Interviewer: Our target is an SH3 domain-containing protein, possibly just one domain of it: MSTNFELRRQTDDLVYSFARADRPDGLLGFKRADRDLWIVFKGRLGWVAWDDENQVVAGRPWNVLPEDQPADCPPQGDWVSKKGNRSYVYELVHVNPSDP

The starting design is an antibody Fv: VH: EVQLQESGPSLVKPSQTLSLTCSVTGDSVDDDLWSWIRKFPGNKLEYMGYIDEDGDIKYHPSLKSRISITRDTSKNQYYLQLNSVTTEDTATYYCARGPVGYWGQGTSVTVSS VL: DIVLTQSPATLSVTPGDSVSLSCRASQSVNTRLHWYQQKSHESPRLLIKYANKLLSGIPSRFSGSGSGTDFTLSINSVETEDFGMYFCQQTFKFPYTFGGGTKLEIK

The predicted pose of the binder on its target:
């Protein structure tokens, strides 16, 4: 099943959209429409926001252990990330694929 | 807690540049996304554009040739500049945090000779 | 641009009536459709975000429904303070757009 989802920023309702895309490393991934930023399943870490350029974790589900996460899609609910000196909270929501 | 206050002229002559300031308190203009929206006579609303925390800017396509949105972190302000105005630019102008949500009080601008 | 069409243009009602306001999008906006109220000489106030999420402090007589292209704002038992303009907004695709509004007025 192909699932699209979005991250809704709690402070201002800025929304980033993600869609399933093939990764060169063969991992299941969802790519942000406008950037080389991914939501991927990273083994023992579970689902993470992954910055491919810098090879670092950019964000994680809040308070959902990897073993409690779905295997085929990122968990809905709060995700926490950092940008500069500020932490941002997003709500990940599964939505139907966009049809332009 | 976040407060937005628009300021600028209430009357501008055709062909001149409209310049508006949004003063922000309770948040930093370096964080989040900051918008300009206007309401025409007759209750038509237009989302004019935004600047976000990365400095990325989007403008409504119909305004792209004459609009500028900028910010000044040291004053915690962001700005709207609209060039070559006509009477069709007469509107109430609002600054706002985010694509959706909290708006300032608005400032009425009349373009008239 | 995604066009939002609101209907009816005007609703004339008596306090206590229940009403529904329609917003139709020219293409799917999923659930990124929001509702504002604007009273005379005031800024728009966000009532509902993401089609059905009522903001804190908004009376529970307001509710929203829909997804895709057809959306409804419902007011159960209109009160005198509810008269004014209502706008829908989509934030699915830039440029973000608003509907033309529905005026809710006393009969």
């Amino acid at each position: 099943m192909s699932t699209n989802f979005e991250l809704r920023r709690q402070t201002d309702d800025l929304v980033y959209s993600f869609a399933r895309a093939d990764r060169p490393d063969g991992l299941l991934g969802f790519k942000r429409a406008d950037r080389d930023l991914w939501i991927v399943f990273k083994g023992r870490l579970g689902w993470v926001a992954w910055d491919d350029e810098n090879q670092v974790v950019a964000g994680r589900p809040w308070n959902v252990l990897p073993e409690d996460q779905p295997a085929d899609c990122p968990p809905q609910g709060d995700w926490v990330s950092k940008k500069g000196n500020r932490s941002y909270v997003y709500e990940l929501v599964h939505v139907n694929p966009s049809d332009p | 807690e976040v407060q937005l206050q628009e300021s600028g002229p209430s009357l501008v002559k055709p062909s001149q540049t409209l310049s508006l300031t949004c003063s922000v308190t309770g948040d930093s203009v370096d964080d989040d996304l900051w918008s300009w929206i206007r309401k025409f006579p007759g209750n038509k609303l237009e989302y004019m554009g935004y600047i976000d925390e990365d400095g990325d800017i989007k403008y409504h396509p119909s305004l792209k040739s004459r609009i500028s949105i900028t910010r000044d972190t040291s004053k915690n302000q962001y700005y709207l500049q609209l060039n070559s105005v006509t009477t069709e630019d007469t509107a109430t102008y609002y600054c706002a945090r985010g694509p959706v949500g909290y708006w300032g009080q608005g400032t009425s601008v009349t373009v008239s000779s | 641009d995604i066009v939002l069409t609101q209907s009816p243009a005007t609703l004339s009602v008596t306090p206590g009536d229940s009403v529904s306001l329609s917003c139709r999008a020219s293409q799917s906006v999923n659930t990124r459709l929001h509702w504002y109220q604007q009273k005379s000489h005031e800024s728009p106030r966000l009532l509902i975000k993401y089609a059905n999420k009522l903001l804190s402090g908004i009376p529970s007589r307001f509710s929203g429904s829909g997804s895709g292209t057809d959306f409804t704002l419902s007011i159960n038992s209109v009160e005198t303070e509810d008269f004014g303009m209502y706008f829908c907004q989509q934030t699915f695709k830039f440029p973000y757009t608003f509907g033309g509004g529905t005026k809710l007025e006393i009969k």

How does it sit?

Designer: Every structure and outcome here is computed, with nothing measured at the bench. Numbering runs sequentially along each chain; H: and L: mark the binder's heavy and light chains, and unprefixed residues are the target's.

Acidic side chains in CDR-H1 and CDR-H2 pair with Arg9, Arg35, Lys83 and Arg86. CDR-H3 lies along Thr11 to Leu14. In the light chain, L:Arg32 pairs with Glu6 and L:Lys49 with Asp13, while L:Tyr50 rests on Arg8, Asp13 and Val15.

Interviewer: Does H:Asp27→Ala + H:Pro99→His push affinity up or down?

Designer: Down, in the prediction. Alanine gives up a salt bridge to Arg86. In CDR-H3, histidine gains a backbone hydrogen bond with Asp12 but loses proline's packing on Asp13 and Leu14, and H:Arg97 releases Thr11. Either substitution could be responsible.

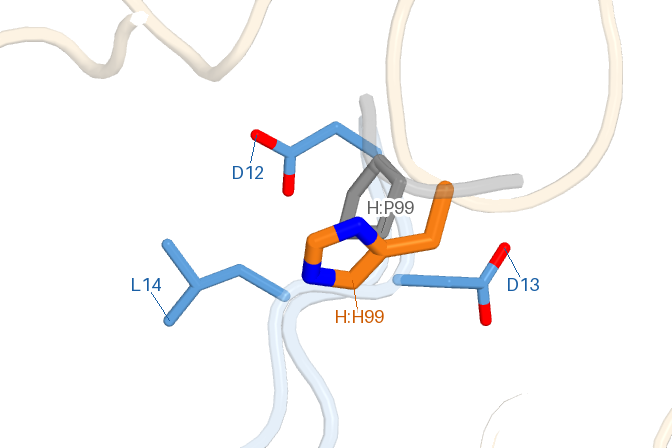
H:Pro99→His beside Asp12, Asp13 and Leu14, with the old side chain gray, the new one orange and target residues blue. Each close-up shows one of several predicted models, with close polar atoms joined by dashes; the text follows the consensus of the predictions, so the two can differ.

Interviewer: Could H:Arg97→Ser + L:Phe92→Gln weaken the interaction?

Designer: Yes, the modelled interaction is much weaker. Serine loses arginine's hydrogen bond to the Thr11 backbone, probably for lack of reach. Neither residue at L:92 makes steady target contact, though an indirect effect remains possible.

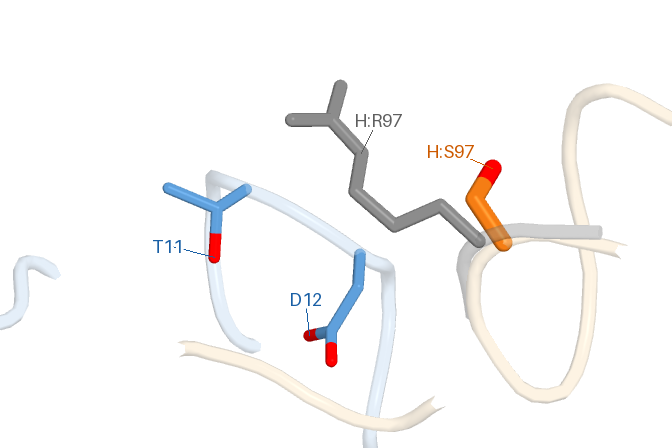
H:Arg97→Ser near Thr11 and Asp12.

Interviewer: Is the H:Asp31→Ala + L:Lys53→Arg variant tighter or looser?

Designer: Tighter, as predicted, so it becomes the working design. In CDR-L2, arginine forms a salt bridge with Glu91 where lysine had no steady contact, despite lying near the positive Arg8. Alanine still packs on Arg86 and adds a backbone hydrogen bond to Tyr88. Around it, H:Asp30 takes over pairing with Arg86 from the other CDR-H1 aspartates. I can't divide the credit.

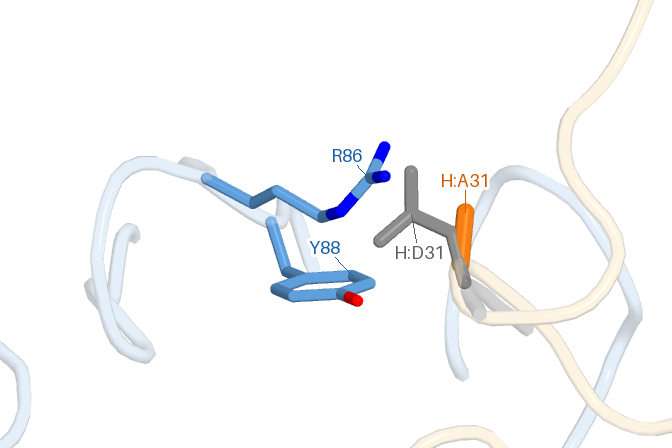
H:Asp31→Ala beside Arg86 and Tyr88.

Interviewer: Would H:Pro99→Asn + L:Arg53→Asp bind better or worse than that?

Designer: Worse, by the model. Asparagine trades proline's packing for hydrogen bonds to the backbone of Asp12 and Asp13. Aspartate pairs with Arg8 but abandons Glu91, and H:Ala31 loses its bond to Tyr88. The new polar contacts apparently don't cover the losses.

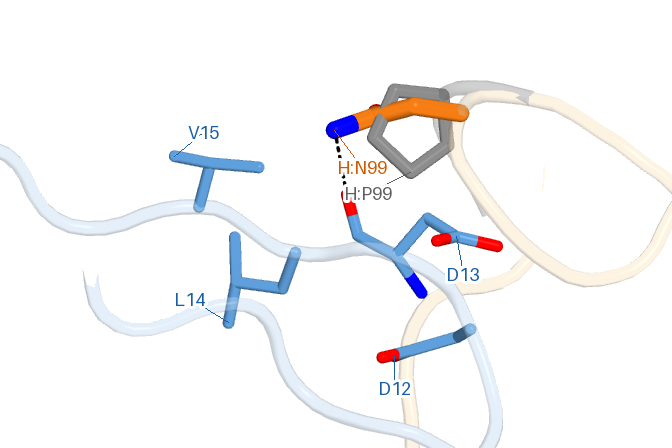
H:Pro99→Asn along Asp12 to Val15.

Interviewer: Can H:Leu33→Lys + H:Val100→Tyr out-bind the working design?

Designer: No, it is predicted to fall far short, with no reliable placement on the target. Leucine's backbone bonded to Asp12, and valine packed on Asp13. A new charge and a bulky ring may fit poorly there, but I can't read new contacts from so uncertain a structure.

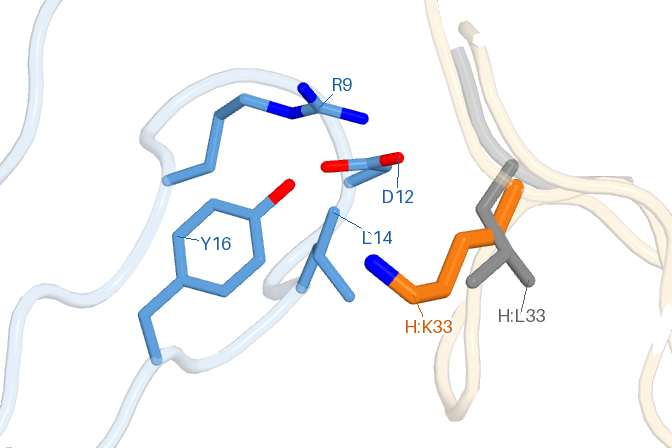
H:Leu33→Lys, overlaid on the earlier design's pose, near Arg9, Asp12, Leu14 and Tyr16.

Interviewer: Does H:Asp32→Gln + H:Arg97→Thr + H:Gly98→Arg + H:Val100→Ala cost us anything?

Designer: Yes, a great deal of predicted binding, and the model no longer settles on an arrangement. H:Asp32 and H:Arg97 held Thr11 and Asp12, glycine grazed Asp12, and valine rested on Asp13. Changing them together probably undermines the hold on that stretch.

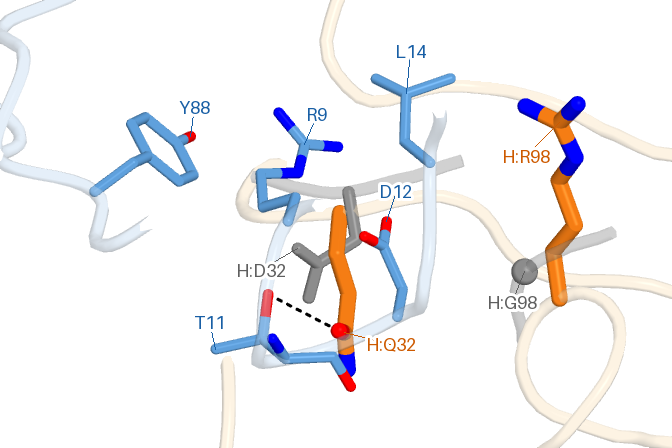
H:Asp32→Gln and H:Gly98→Arg around Thr11, Asp12 and Tyr88.

Interviewer: Which way does L:Asn30→Leu + L:Arg32→Glu move affinity?

Designer: Sharply down, the model says, leaving the docking uncertain. In CDR-L1, asparagine only brushed Val95, but arginine packed on Val15 and paired with Glu6. Glutamate would set negative charge against negative, a plausible cause.

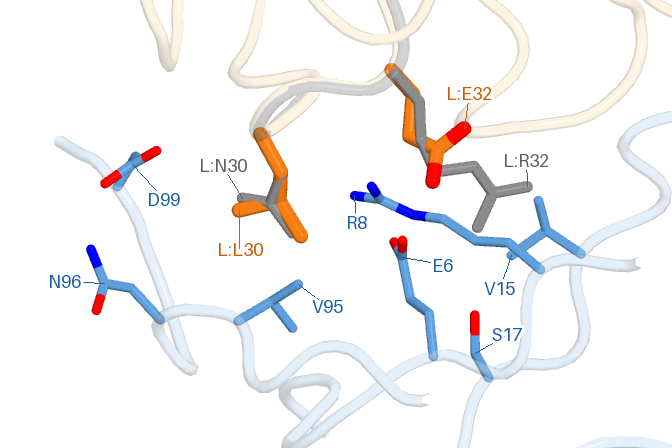
L:Asn30→Leu and L:Arg32→Glu, overlaid on the earlier design's pose, near Glu6, Val15 and Val95.

Interviewer: Might H:Gly98→Tyr + L:Arg32→Gln weaken binding?

Designer: Yes, it likely weakens it greatly, and no dependable complex emerges. Neutral glutamine would avoid repelling Glu6 but cannot replace the salt bridge. Tyrosine also adds bulk where glycine just skimmed Asp12, so both are suspects.

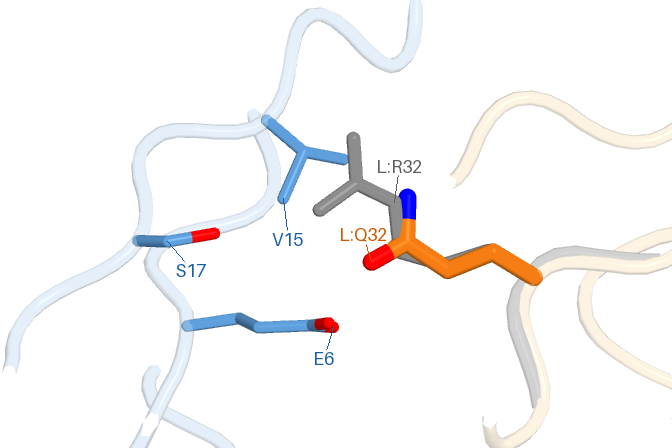
L:Arg32→Gln, overlaid on the earlier design's pose, beside Glu6, Val15 and Ser17.

Interviewer: Against the working design, is H:Pro99→Met + L:Arg53→Asn tighter or looser?

Designer: Looser, in the calculation. Methionine keeps the Leu14 packing and bonds to Asp12 through its backbone, but no longer packs on Asp13. Asparagine hardly reaches Arg8 and forfeits Glu91. As with aspartate at L:53, losing that salt bridge may matter, though H:Pro99 changes both times.

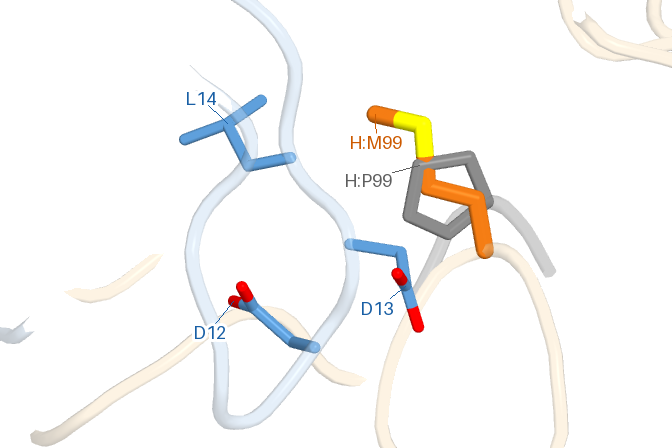
H:Pro99→Met beside Asp12, Asp13 and Leu14.

Interviewer: Would H:Glu53→Asp + L:Asn30→Arg bind better or worse?

Designer: It is expected to bind better, and becomes the working design. In CDR-H2, the shorter acid keeps its salt bridges to Arg9 and Lys83, while neighbouring H:Asp54 now packs on Arg35. Arginine pairs with Glu6 and both packs on and hydrogen-bonds to Thr3. Its reach and charge seem the likelier explanation, though neither substitution appears alone.

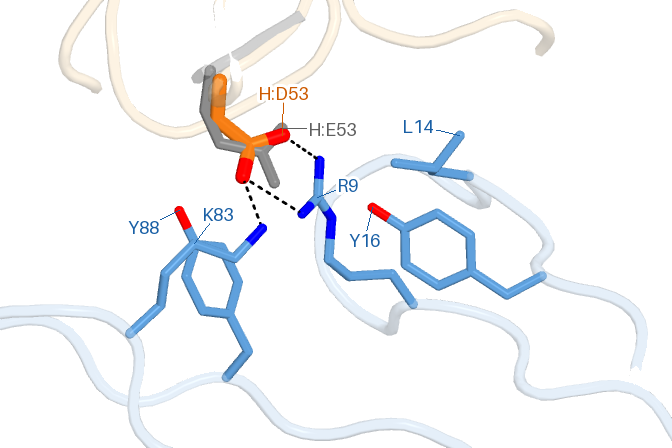
H:Glu53→Asp among Arg9, Tyr16 and Lys83.

Interviewer: Can H:Leu33→Tyr + L:Tyr50→Asn beat this working design?

Designer: No, predicted binding is far poorer, with no trustworthy orientation. L:Tyr50 spread its ring over Arg8, Asp13 and Val15 and hydrogen-bonded to Asp13; asparagine is probably too small to do both jobs. A ring at H:33 might also disturb the backbone bond to Asp12.

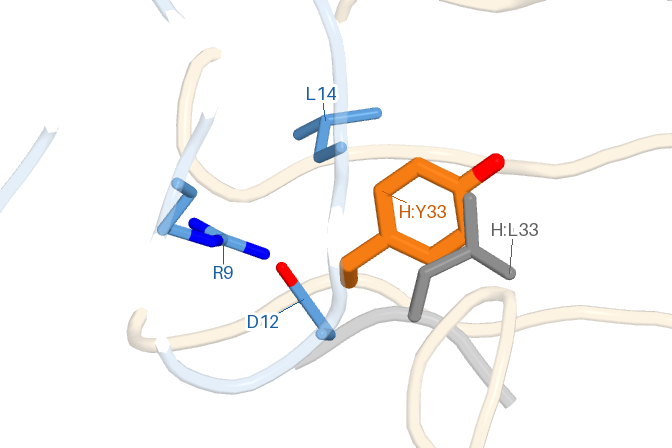
H:Leu33→Tyr near Arg9, Asp12 and Leu14.

Interviewer: Is there any cost to H:Ala31→Gly + H:Asp53→Leu?

Designer: Yes, a large computed loss, and the binder's position becomes unclear. Leucine cannot pair with Arg9 and Lys83 as either acid did. Glycine removes the methyl group beside Arg86 and may loosen the loop.

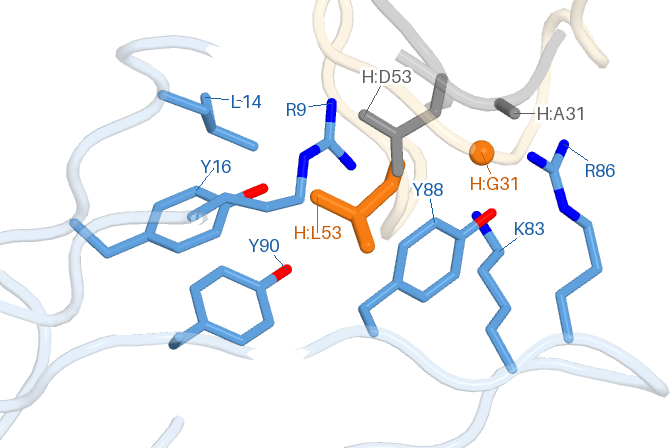
H:Ala31→Gly and H:Asp53→Leu among Arg9, Lys83, Arg86 and Tyr88.

Interviewer: Does H:Leu33→Lys + H:Gly98→Asp + L:Tyr50→Ala + L:Phe92→Leu send affinity up or down?

Designer: Far down in the model, without a credible fit. Alanine strips away the ring covering Arg8, Asp13 and Val15, and aspartate could bring like charge near Asp12. H:Leu33 also bordered Asp12, while L:Phe92 had no lasting contact. No single cause stands out.

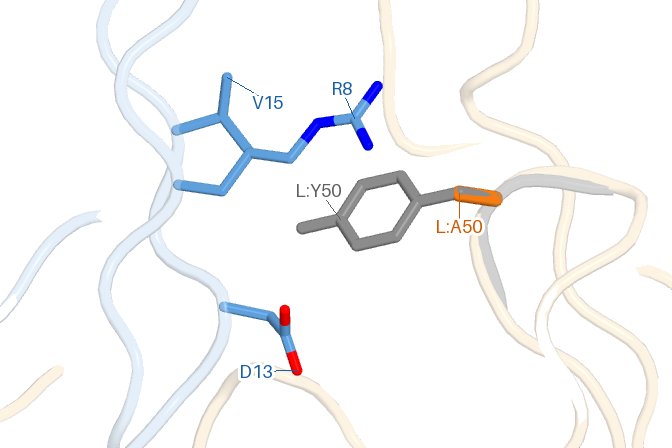
L:Tyr50→Ala, overlaid on the earlier design's pose, beside Arg8, Asp13 and Val15.

Interviewer: Could H:Asp54→Glu + H:Pro99→Thr + L:Thr31→Asp + L:Asn52→Thr weaken the interaction?

Designer: Unlikely; it is predicted to strengthen it, and becomes the working design. The longer glutamate keeps Arg35 and Lys83, adds a salt bridge to Arg32 and hydrogen-bonds to Tyr16, though it approaches the acidic Asp34. L:Asp31 turns a glancing contact with Arg8 into a salt bridge, and L:52 stays uninvolved.

H:Thr99 swaps packing for bonds to the backbone of Asp12 and Asp13. Asparagine did the same in a poorer variant, so I suspect the new charge pairs matter more. They come despite lost hydrogen bonds to Tyr88 and Thr3.

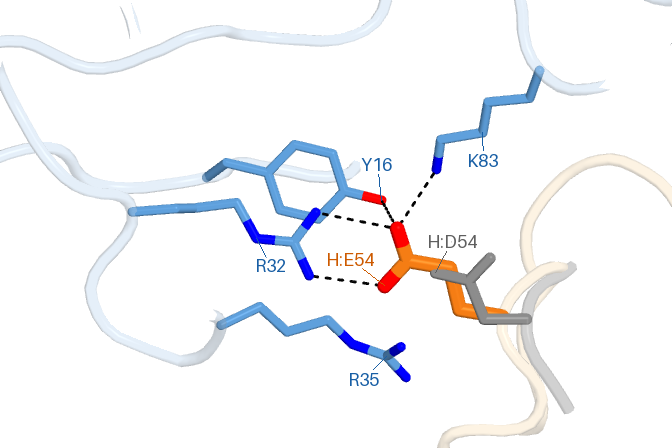
H:Asp54→Glu among Tyr16, Arg32, Arg35 and Lys83.

Interviewer: Is H:Asp30→Leu + H:Asp53→Glu + L:Arg30→His + L:Arg53→Gly a tighter or looser binder?

Designer: Much looser, by prediction, and its placement is unresolved. H:Asp30 has no steady contact in the working design, and glutamate at H:53 paired with Arg9 and Lys83 earlier. That points toward the light chain, where the arginines pairing with Glu6 and Glu91 are removed.

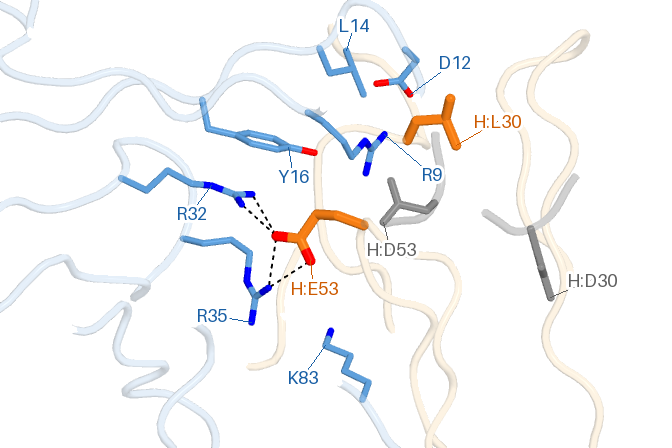
H:Asp30→Leu and H:Asp53→Glu, shown with Arg9, Asp12, Arg35 and Lys83.

Interviewer: Would H:Asp32→Asn + H:Gly98→Tyr bind better or worse?

Designer: Worse, as modelled, and the contacts don't explain why. Asparagine keeps Thr11 and Asp12, removes a like-charge pairing and adds a backbone bond to Tyr88. Tyrosine only skims Asp12 and Asp13. Since this variant still docks, the earlier collapse with H:Gly98→Tyr may owe more to L:Arg32→Gln.

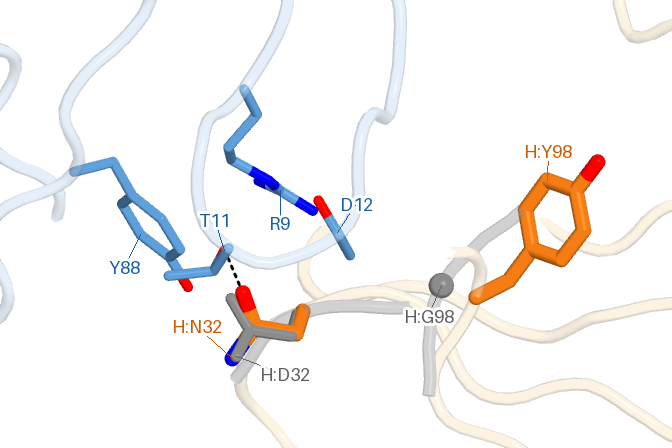
H:Asp32→Asn and H:Gly98→Tyr near Arg9, Thr11, Asp12 and Tyr88.

Interviewer: Which design comes out best overall?

Designer: The one carrying H:Asp31→Ala + H:Glu53→Asp + H:Asp54→Glu + H:Pro99→Thr + L:Asn30→Arg + L:Thr31→Asp + L:Asn52→Thr + L:Lys53→Arg. It is predicted to bind far better than the start, with a confidently modelled interface.

Its sequence is: VH: EVQLQESGPSLVKPSQTLSLTCSVTGDSVDADLWSWIRKFPGNKLEYMGYIDDEGDIKYHPSLKSRISITRDTSKNQYYLQLNSVTTEDTATYYCARGTVGYWGQGTSVTVSS VL: DIVLTQSPATLSVTPGDSVSLSCRASQSVRDRLHWYQQKSHESPRLLIKYATRLLSGIPSRFSGSGSGTDFTLSINSVETEDFGMYFCQQTFKFPYTFGGGTKLEIK

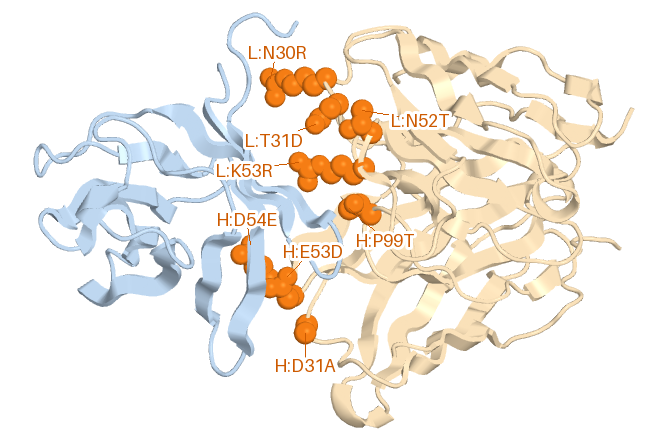
The whole final complex, with the target pale blue, the binder pale orange and side chains that differ from the start as orange spheres.

Interviewer: What does this target want from a binder?

Designer: The predictions favor charges matched patch by patch, although substitutions always came in groups, so individual roles are inferred. Acids suit H:53 and H:54, facing Arg9, Arg32, Arg35 and Lys83, and L:31, facing Arg8. Arginines suit L:30 and L:32, beside Glu6, and L:53, beside Glu91.

Along Thr11 to Asp13, they favor keeping the hydrogen bonds from H:Asp32, H:Leu33 and H:Arg97, with H:Val100, L:Lys49 and the L:Tyr50 ring against Asp13. Alanine serves at H:31 and threonine at H:99.

They argue against neutralizing or reversing the paired charges, shrinking L:Tyr50, or putting larger side chains at H:33 and H:98. Extra hydrogen bonds alone are no guarantee of better predicted binding.